The target is a DUF3617 family protein from Sphingomonadaceae: MTGLIASTAFLLLVAAPAQWEPPEEVLQVRINGKGDWAVRCAFQDSRGKAVIKEARPGTDRLHLNRPASGTCTYRAAPDRPMTIRLKSALYRCSLPGPEPKTCQQTFPAGTWGQFQIQSRD

Our starting nanobody, numbered sequentially along its chain, is: QVQLQESGGGLVQPGSSLRLSCAASGFNFDVNIMHWVRQAPGKGPEWVSSILWDSGYSNYATSVKGRFSISRDNPSKTLYLQMNSLRPEDSAVYYCAANAGSGPSNSLSALGYRGQGTQVTVSS

Modelled complex:
């Protein structure tokens, strides 16, 4: 009987990863778009090495752990607009924002351009 | 540090072709929008062409569309401009440029870096 009780306690101890949250320094860039859009970013990590990340339909978020800075280039689909959004206490970007610590812009169909992400301090 | 080095300019006759090259280093060429800008004596800079990292997406100033072709080779970090049917009004210093700010691809305000330029002179 005692071995089964210990097995139950082991199962409870193994379930902990769901409570873990990523650190504040995780940067997320979200894209809301339809059609053939793309966003490609080059981020410098803490060692100065470039890390390339790309979002496309089906993978509409970019996650970075502690980037120092980033350059993102986007294209909207030929016939559909796209919205790029970033909200962060730790990062600013060169896109405008509707509220503090938020970068958000909707780009017309068939347009492309570039924006910057920088650490606030 | 960002370095952009243009080459391939020269003195040619009207109707000739030239191919400009730009060697790039010190930034993430593979994600950057790349541009050609030209400046004639006594005039402000004029945007010529831009190309996205995805080479299927490029655009041109109306004055060069159909005659000029922009391309890039990301592995060698090199930008090109094929200039055909050259006219005297194409005479300028041609600069390769990379974005540093935000904005649409055809906006001069989005340009942040450029090289020293290569002279193209089209003259009889």
């Amino acid at each position: 009987m005692t071995g089964l009780i210990a097995s139950t306690a082991f199962l409870l101890l193994v379930a902990a990863p769901a409570q873990w949250e990523p650190p504040e320094e995780v940067l997320q860039v979200r894209i809301n778009g339809k059609g053939d859009w793309a966003v490609r970013c080059a981020f410098q990590d803490s060692r100065g090495k470039a890390v390339i990340k790309e979002a496309r339909p089906g993978t509409d978020r970019l996650h970075l752990n502690r980037p120092a800075s980033g350059t993102c280039t986007y294209r909207a689909a030929p016939d559909r607009p796209m919205t790029i959004r970033l909200k962060s206490a730790l990062y600013r970007c060169s896109l405008p924002g509707p509220e503090p610590k938020t970068c958000q812009q909707t780009f017309p169909a068939g347009t492309w351009g570039q924006f910057q992400i920088q650490s606030r301090d | 540090q960002v370095q952009l080095q243009e080459s391939g300019g020269g003195l040619v006759q009207p109707g000739s072709s030239l191919r400009l090259s730009c060697a790039a280093s010190g930034f993430n060429f593979d994600v950057n929008i790349m541009h050609w800008v030209r400046q004639a004596p006594g005039k402000g800079p004029e945007w010529v062409s831009s190309i996205l990292w995805d080479s299927g997406y490029s655009n041109y100033a109306t004055s060069v569309k159909g005659r000029f072709s922009i391309s890039r080779d990301n592995p060698s970090k090199t930008l090109y401009l094929q200039m055909n049917s050259l006219r005297p009004e194409d005479s300028a210093v041609y600069y390769c440029a990379a974005n540093a700010g935000s904005g649409p691809s055809n906006s001069l305000s989005a340009l942040g870096y450029r090289g020293q330029g290569t002279q193209v002179t089209v003259s009889s």

All the structures and binding effects here come from computation rather than measurement.

We begin with I51→Y, in the nanobody's CDR2, which is predicted to weaken binding. The isoleucine has no consistent contact with the target, and with tyrosine the complex cannot be modelled reliably. The larger ring may disturb the nanobody itself. The start remains the running best.

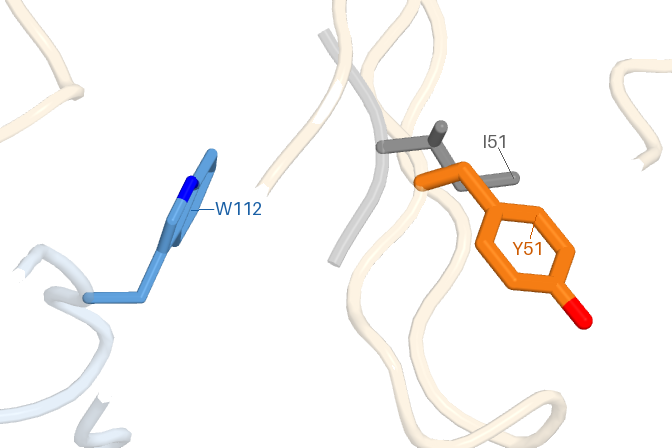
I51→Y near target W112, with the old side chain gray, the new one orange and the target blue. These views use one predicted model apiece and draw its polar contacts as dashes; the description keeps to bonds found in a majority of the models.

In CDR1, I33→S is predicted to be very harmful. The isoleucine rests against target T73, W112 and G113, whereas the mutant finds no dependable binding position. A small, polar serine probably cannot replace that hydrophobic packing.

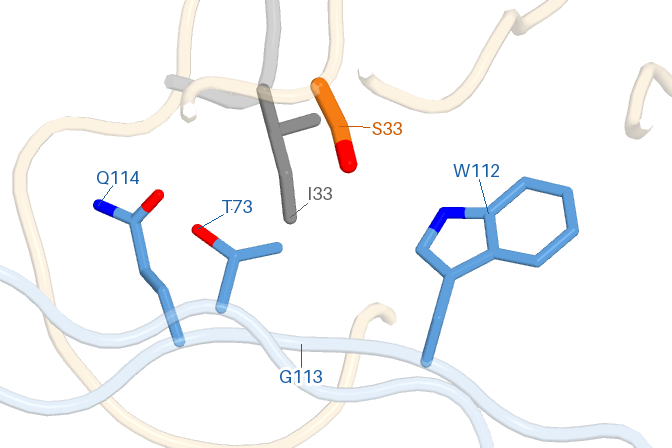
I33→S beside target T73, W112, G113 and Q114.

What about I33→R? Predicted affinity is again much lower, and the placement is uncertain. Arginine has plenty of bulk, but a long, charged chain seems ill suited to the patch that isoleucine covers. We keep I33.

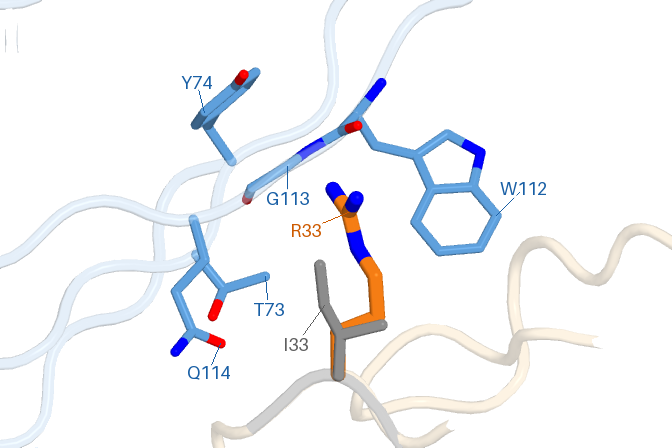
I33→R, laid onto the earlier design's pose, with target T73, Y74, W112, G113 and Q114.

Over in CDR3, S105→N is predicted to be neutral. Serine lies against target W112, and their backbones share a hydrogen bond. Asparagine only grazes W112 and G113, and binder S102 loses its bond to the backbone of target S94. The contacts don't explain why these losses are tolerated. The start stays in place.

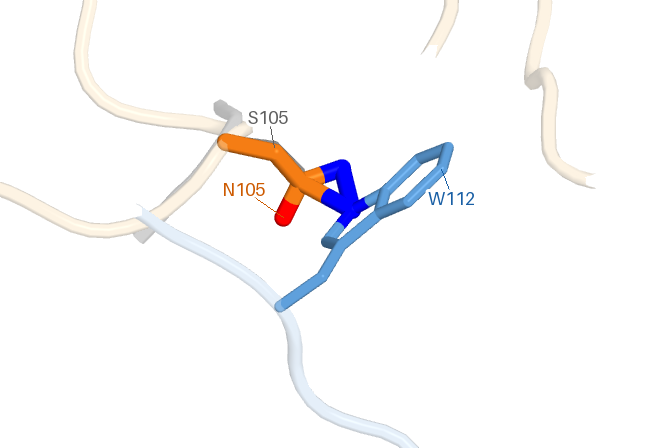
S105→N beside target W112.

At the same position, S105→H is predicted to strengthen binding. Histidine keeps serine's packing and backbone bond, and its ring adds a hydrogen bond to the backbone of target W112. That anchor plausibly outweighs the contacts lost by binder N59, A100 and S102. This mutant becomes the running best.

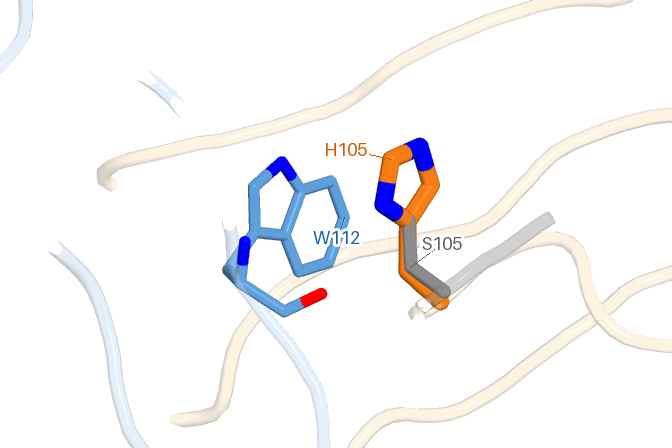
S105→H beside target W112.

On that background, P104→G + H105→G + L108→I is predicted to be deleterious. Glycine 105 retains only the backbone bond to target W112, and binder V31 loses touch with target I52. Position 104 skims the target before and after, while 108 makes no lasting contact. Losing the histidine ring is a reasonable suspect, though we cannot separate the changes.

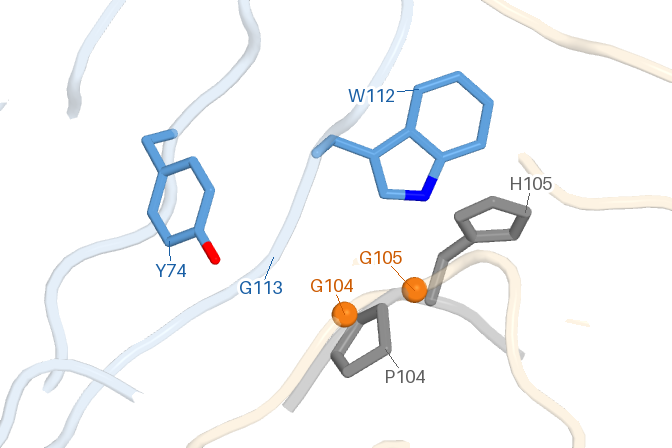
H105→G and P104→G with target Y74, W112 and G113.

With N28→F + I33→N + S102→R, predicted affinity is far lower. In the running best, N28 touches target A42, I33 sits against T73 and W112 through Q114, and S102 meets F115 while hydrogen-bonding to S94 and Q116. The mutant has no trustworthy docking geometry. This fits the earlier sensitivity of I33, but either bulky newcomer could also contribute.

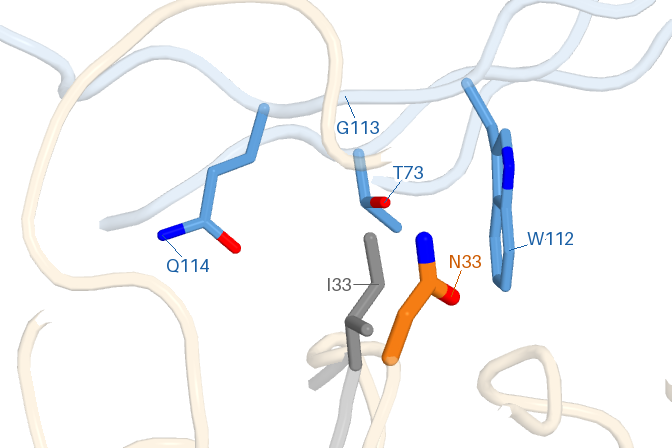
I33→N among target T73, W112, G113 and Q114.

Back in CDR2, L52→N is predicted to be harmful. Leucine spans target R75 and W112, while asparagine reaches only the tryptophan. Binder D54 gains a salt bridge to R75, but binder V31 slips off target C41. A hydrophobic side chain probably fits better between an aromatic ring and arginine's carbon stem, and leucine stays.

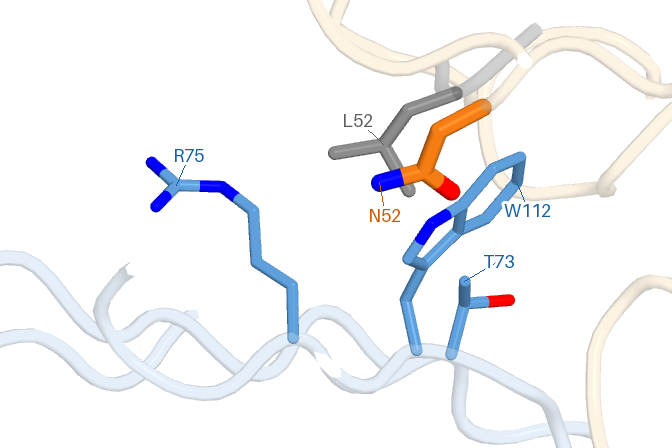
L52→N with target T73, R75 and W112.

Nearby, S50→T is predicted to weaken binding greatly. Both side chains touch target W112, although binder V31 loses contact with target C41 and I52. The extra methyl group might nudge the nanobody out of position, but the contacts hardly account for so large an effect.

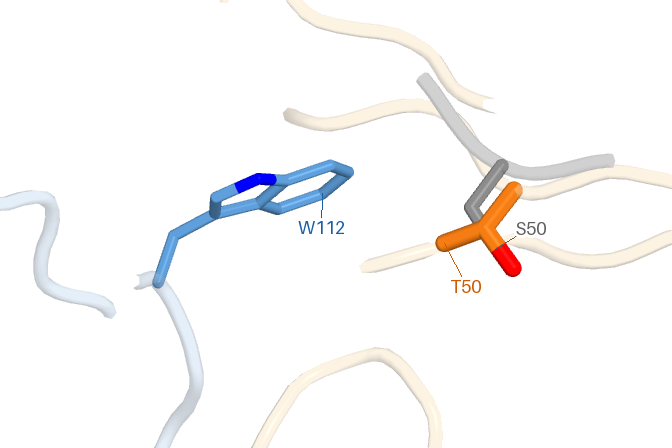
S50→T beside target W112.

The mutant V31→L + P104→G + H105→S is predicted to be strongly deleterious. Valine had nestled among target R40, C41, A42 and I52, with a backbone bond to T73, and now no reliable complex emerges. Leucine may crowd that spot, glycine may loosen CDR3, and serine gives up the histidine ring at target W112. We cannot apportion the blame.

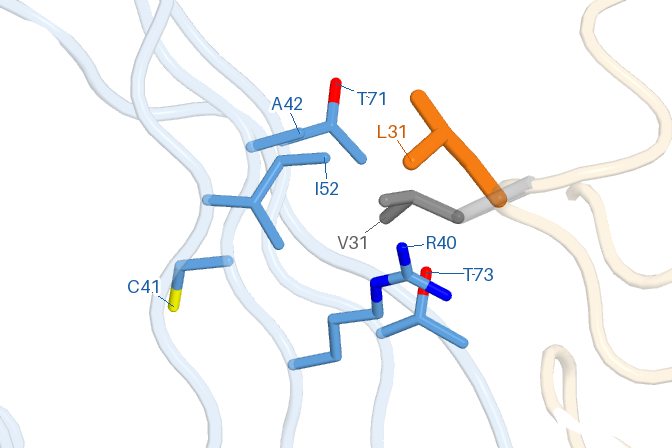
V31→L among target R40, C41, A42, I52, T71 and T73.

Y57→F removes a single hydroxyl, and predicted affinity is lower. Tyrosine lies across target R75 and W112 and hydrogen-bonds to the backbone of A76. Phenylalanine keeps only the R75 contact. Binder D30 and D54 gain interactions with target R40 and R75, apparently too little to compensate. The hydroxyl likely helps hold the ring in place.

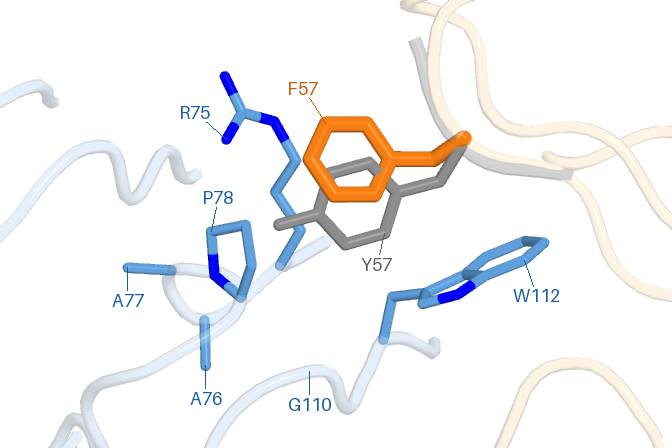
Y57→F with target R75, A76, G110 and W112.

Next, G103→E is predicted to weaken binding. The hydrogen bond between this residue's backbone and that of target Q114 survives, and binder D54 gains its bridge to target R75, so the contacts offer no clear cause. Perhaps the loop needs glycine's small size or backbone freedom.

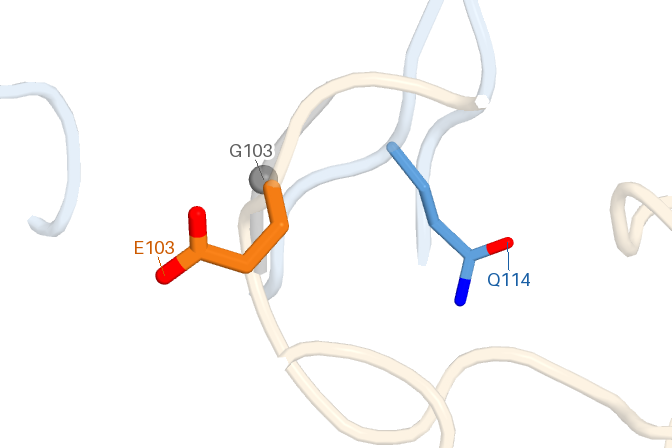
G103→E beside target Q114.

Combining N32→L + I33→Q + S50→I is predicted to be very harmful. The original residues supply, respectively, a hydrogen bond to target Q114, packing around T73 and G113, and contact with W112. The mutant cannot be placed with any certainty. Positions 33 and 50 have each proved sensitive alone, so either could be responsible. The running best still carries only S105→H.

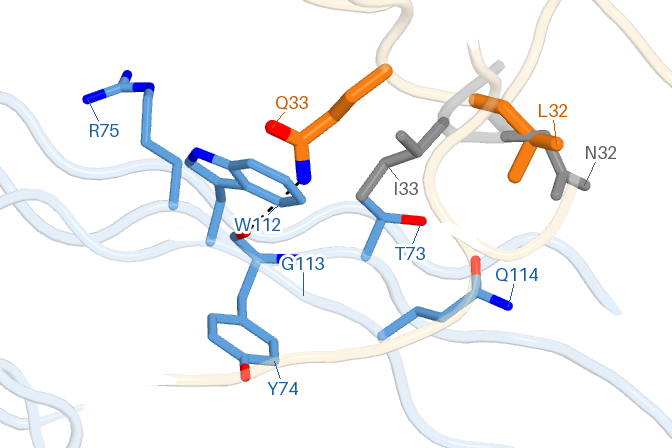
I33→Q and N32→L with target T73 through R75 and W112 through Q114.

In CDR3, N99→Q is predicted to be beneficial. Asparagine leans on target Q114, and glutamine, one carbon longer, keeps that contact and adds a backbone hydrogen bond. Elsewhere, binder D30 bonds to target R40, W53 reaches target V39, and D54 pairs with target R56, while G101 loses a bond to target Q116. The gain may reflect a small resettling of the whole interface. We carry this change forward.

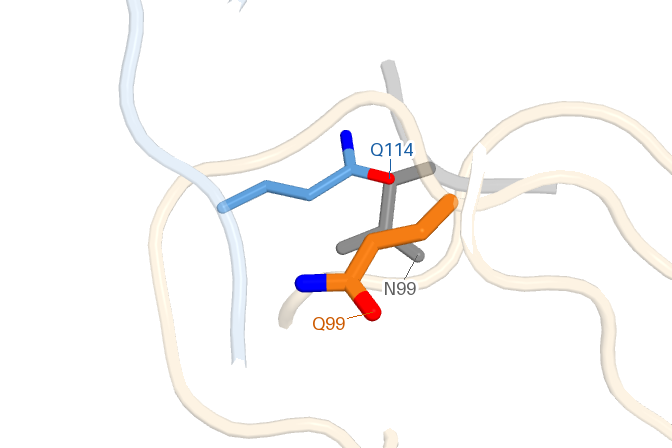
N99→Q beside target Q114.

From there, H105→V gives lower predicted affinity. Valine preserves the packing and backbone pairing with target W112, but cannot make histidine's side-chain hydrogen bonds. Binder D30 and I33 also lose contacts with target R40 and Q114. Hydrophobic bulk alone seems a poor substitute for a ring that also hydrogen-bonds.

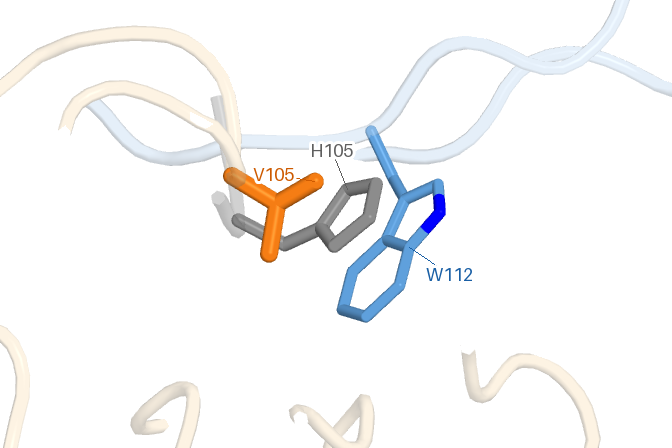
H105→V beside target W112.

Returning to CDR1, I33→M is predicted to weaken binding sharply. Methionine touches the same target residues, T73, W112, G113 and Q114, but the backbone bond to Q114 disappears. Taken with serine and arginine, this suggests that the site needs isoleucine's compact, branched shape as well as its hydrophobicity.

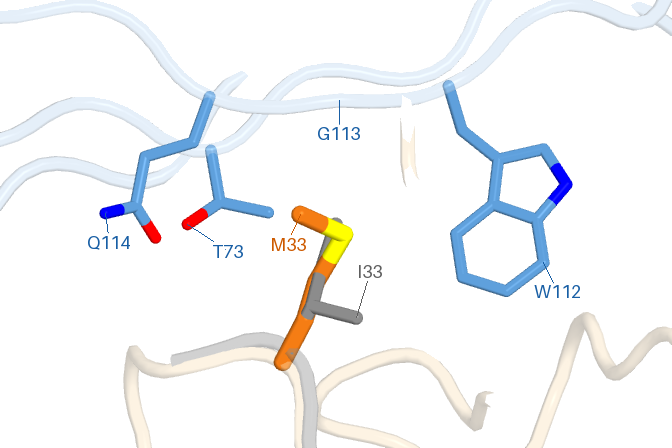
I33→M among target T73, W112, G113 and Q114.

Now take N28→T + G56→R + P104→G, which is predicted to be helpful. Threonine keeps the contact with target A42 and adds I52. Where glycine had no stable partner, binder R56 forms a salt bridge with target D36 and lies along R75, despite the nearby positive charges of target R56 and R75. Position 104 remains peripheral.

Around them, binder W53, D54 and Y57 gain contacts with target Y74, R75 and G110, respectively, while H105 loses its backbone pairing with target W112. The new salt bridge and broader packing are plausible explanations, but no change is tested alone. All three enter the running best.

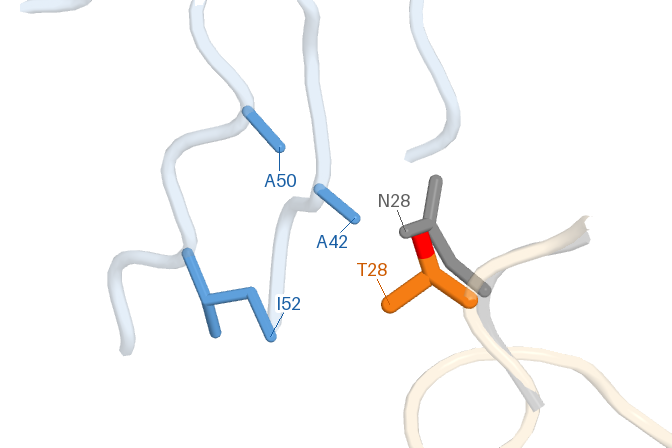
N28→T with target A42, A50 and I52.

The combination I51→M + R56→Y + Q99→N is predicted to be harmless, with no clear gain. Position 51 brushes target W112 either way. Tyrosine trades the salt bridge to target D36 for a hydrogen bond, packs against D36, R75 and P78, and removes the crowding of like charges. Asparagine gives up the backbone bond to target Q114. Gains and losses may cancel, and the running best stands.

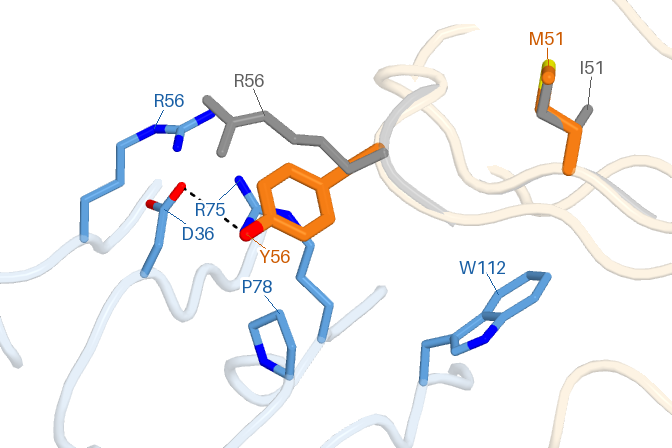
Binder changes R56→Y and I51→M with target D36, R56, R75, P78 and W112.

The best design overall therefore carries N28→T + G56→R + N99→Q + P104→G + S105→H. Its predicted affinity is far higher than the start's, and its interface is modelled with confidence.

Here is its sequence: QVQLQESGGGLVQPGSSLRLSCAASGFTFDVNIMHWVRQAPGKGPEWVSSILWDSRYSNYATSVKGRFSISRDNPSKTLYLQMNSLRPEDSAVYYCAAQAGSGGHNSLSALGYRGQGTQVTVSS

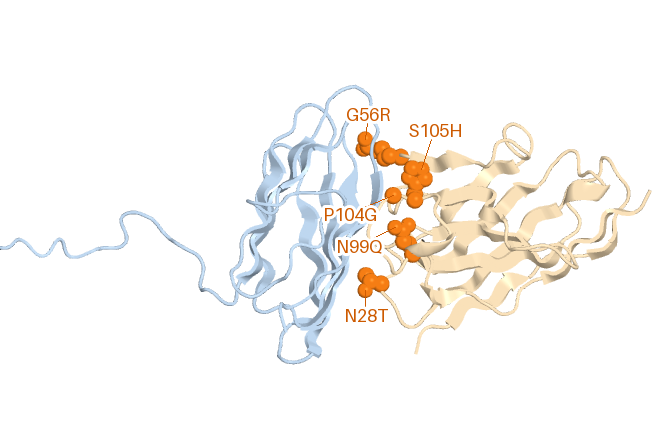
The final complex, with the target pale blue, the binder pale orange and side chains that differ from the start as orange spheres.

So what does this target want? The predictions favor closely fitted packing across its strands. Binder V31 and W53 cover the region around target R40, branched I33 sits against target T73, W112 and G113, and hydrophobic L52 and hydroxyl-bearing Y57 span target R75 and W112. In CDR3, they favor histidine at 105 against target W112, glutamine at 99 and glycine at 103, with backbone hydrogen bonds to target Q114 and Q116. Acidic binder D54 complements the target's arginines, and either arginine or tyrosine at 56 can engage target D36, though both are seen only alongside other changes.

The predictions argue most strongly against replacing binder I33, even with methionine, or enlarging S50. They also discourage tyrosine at 51, a polar residue like asparagine at 52, glutamate at 103, and giving up the side-chain hydrogen bonds of Y57 or H105.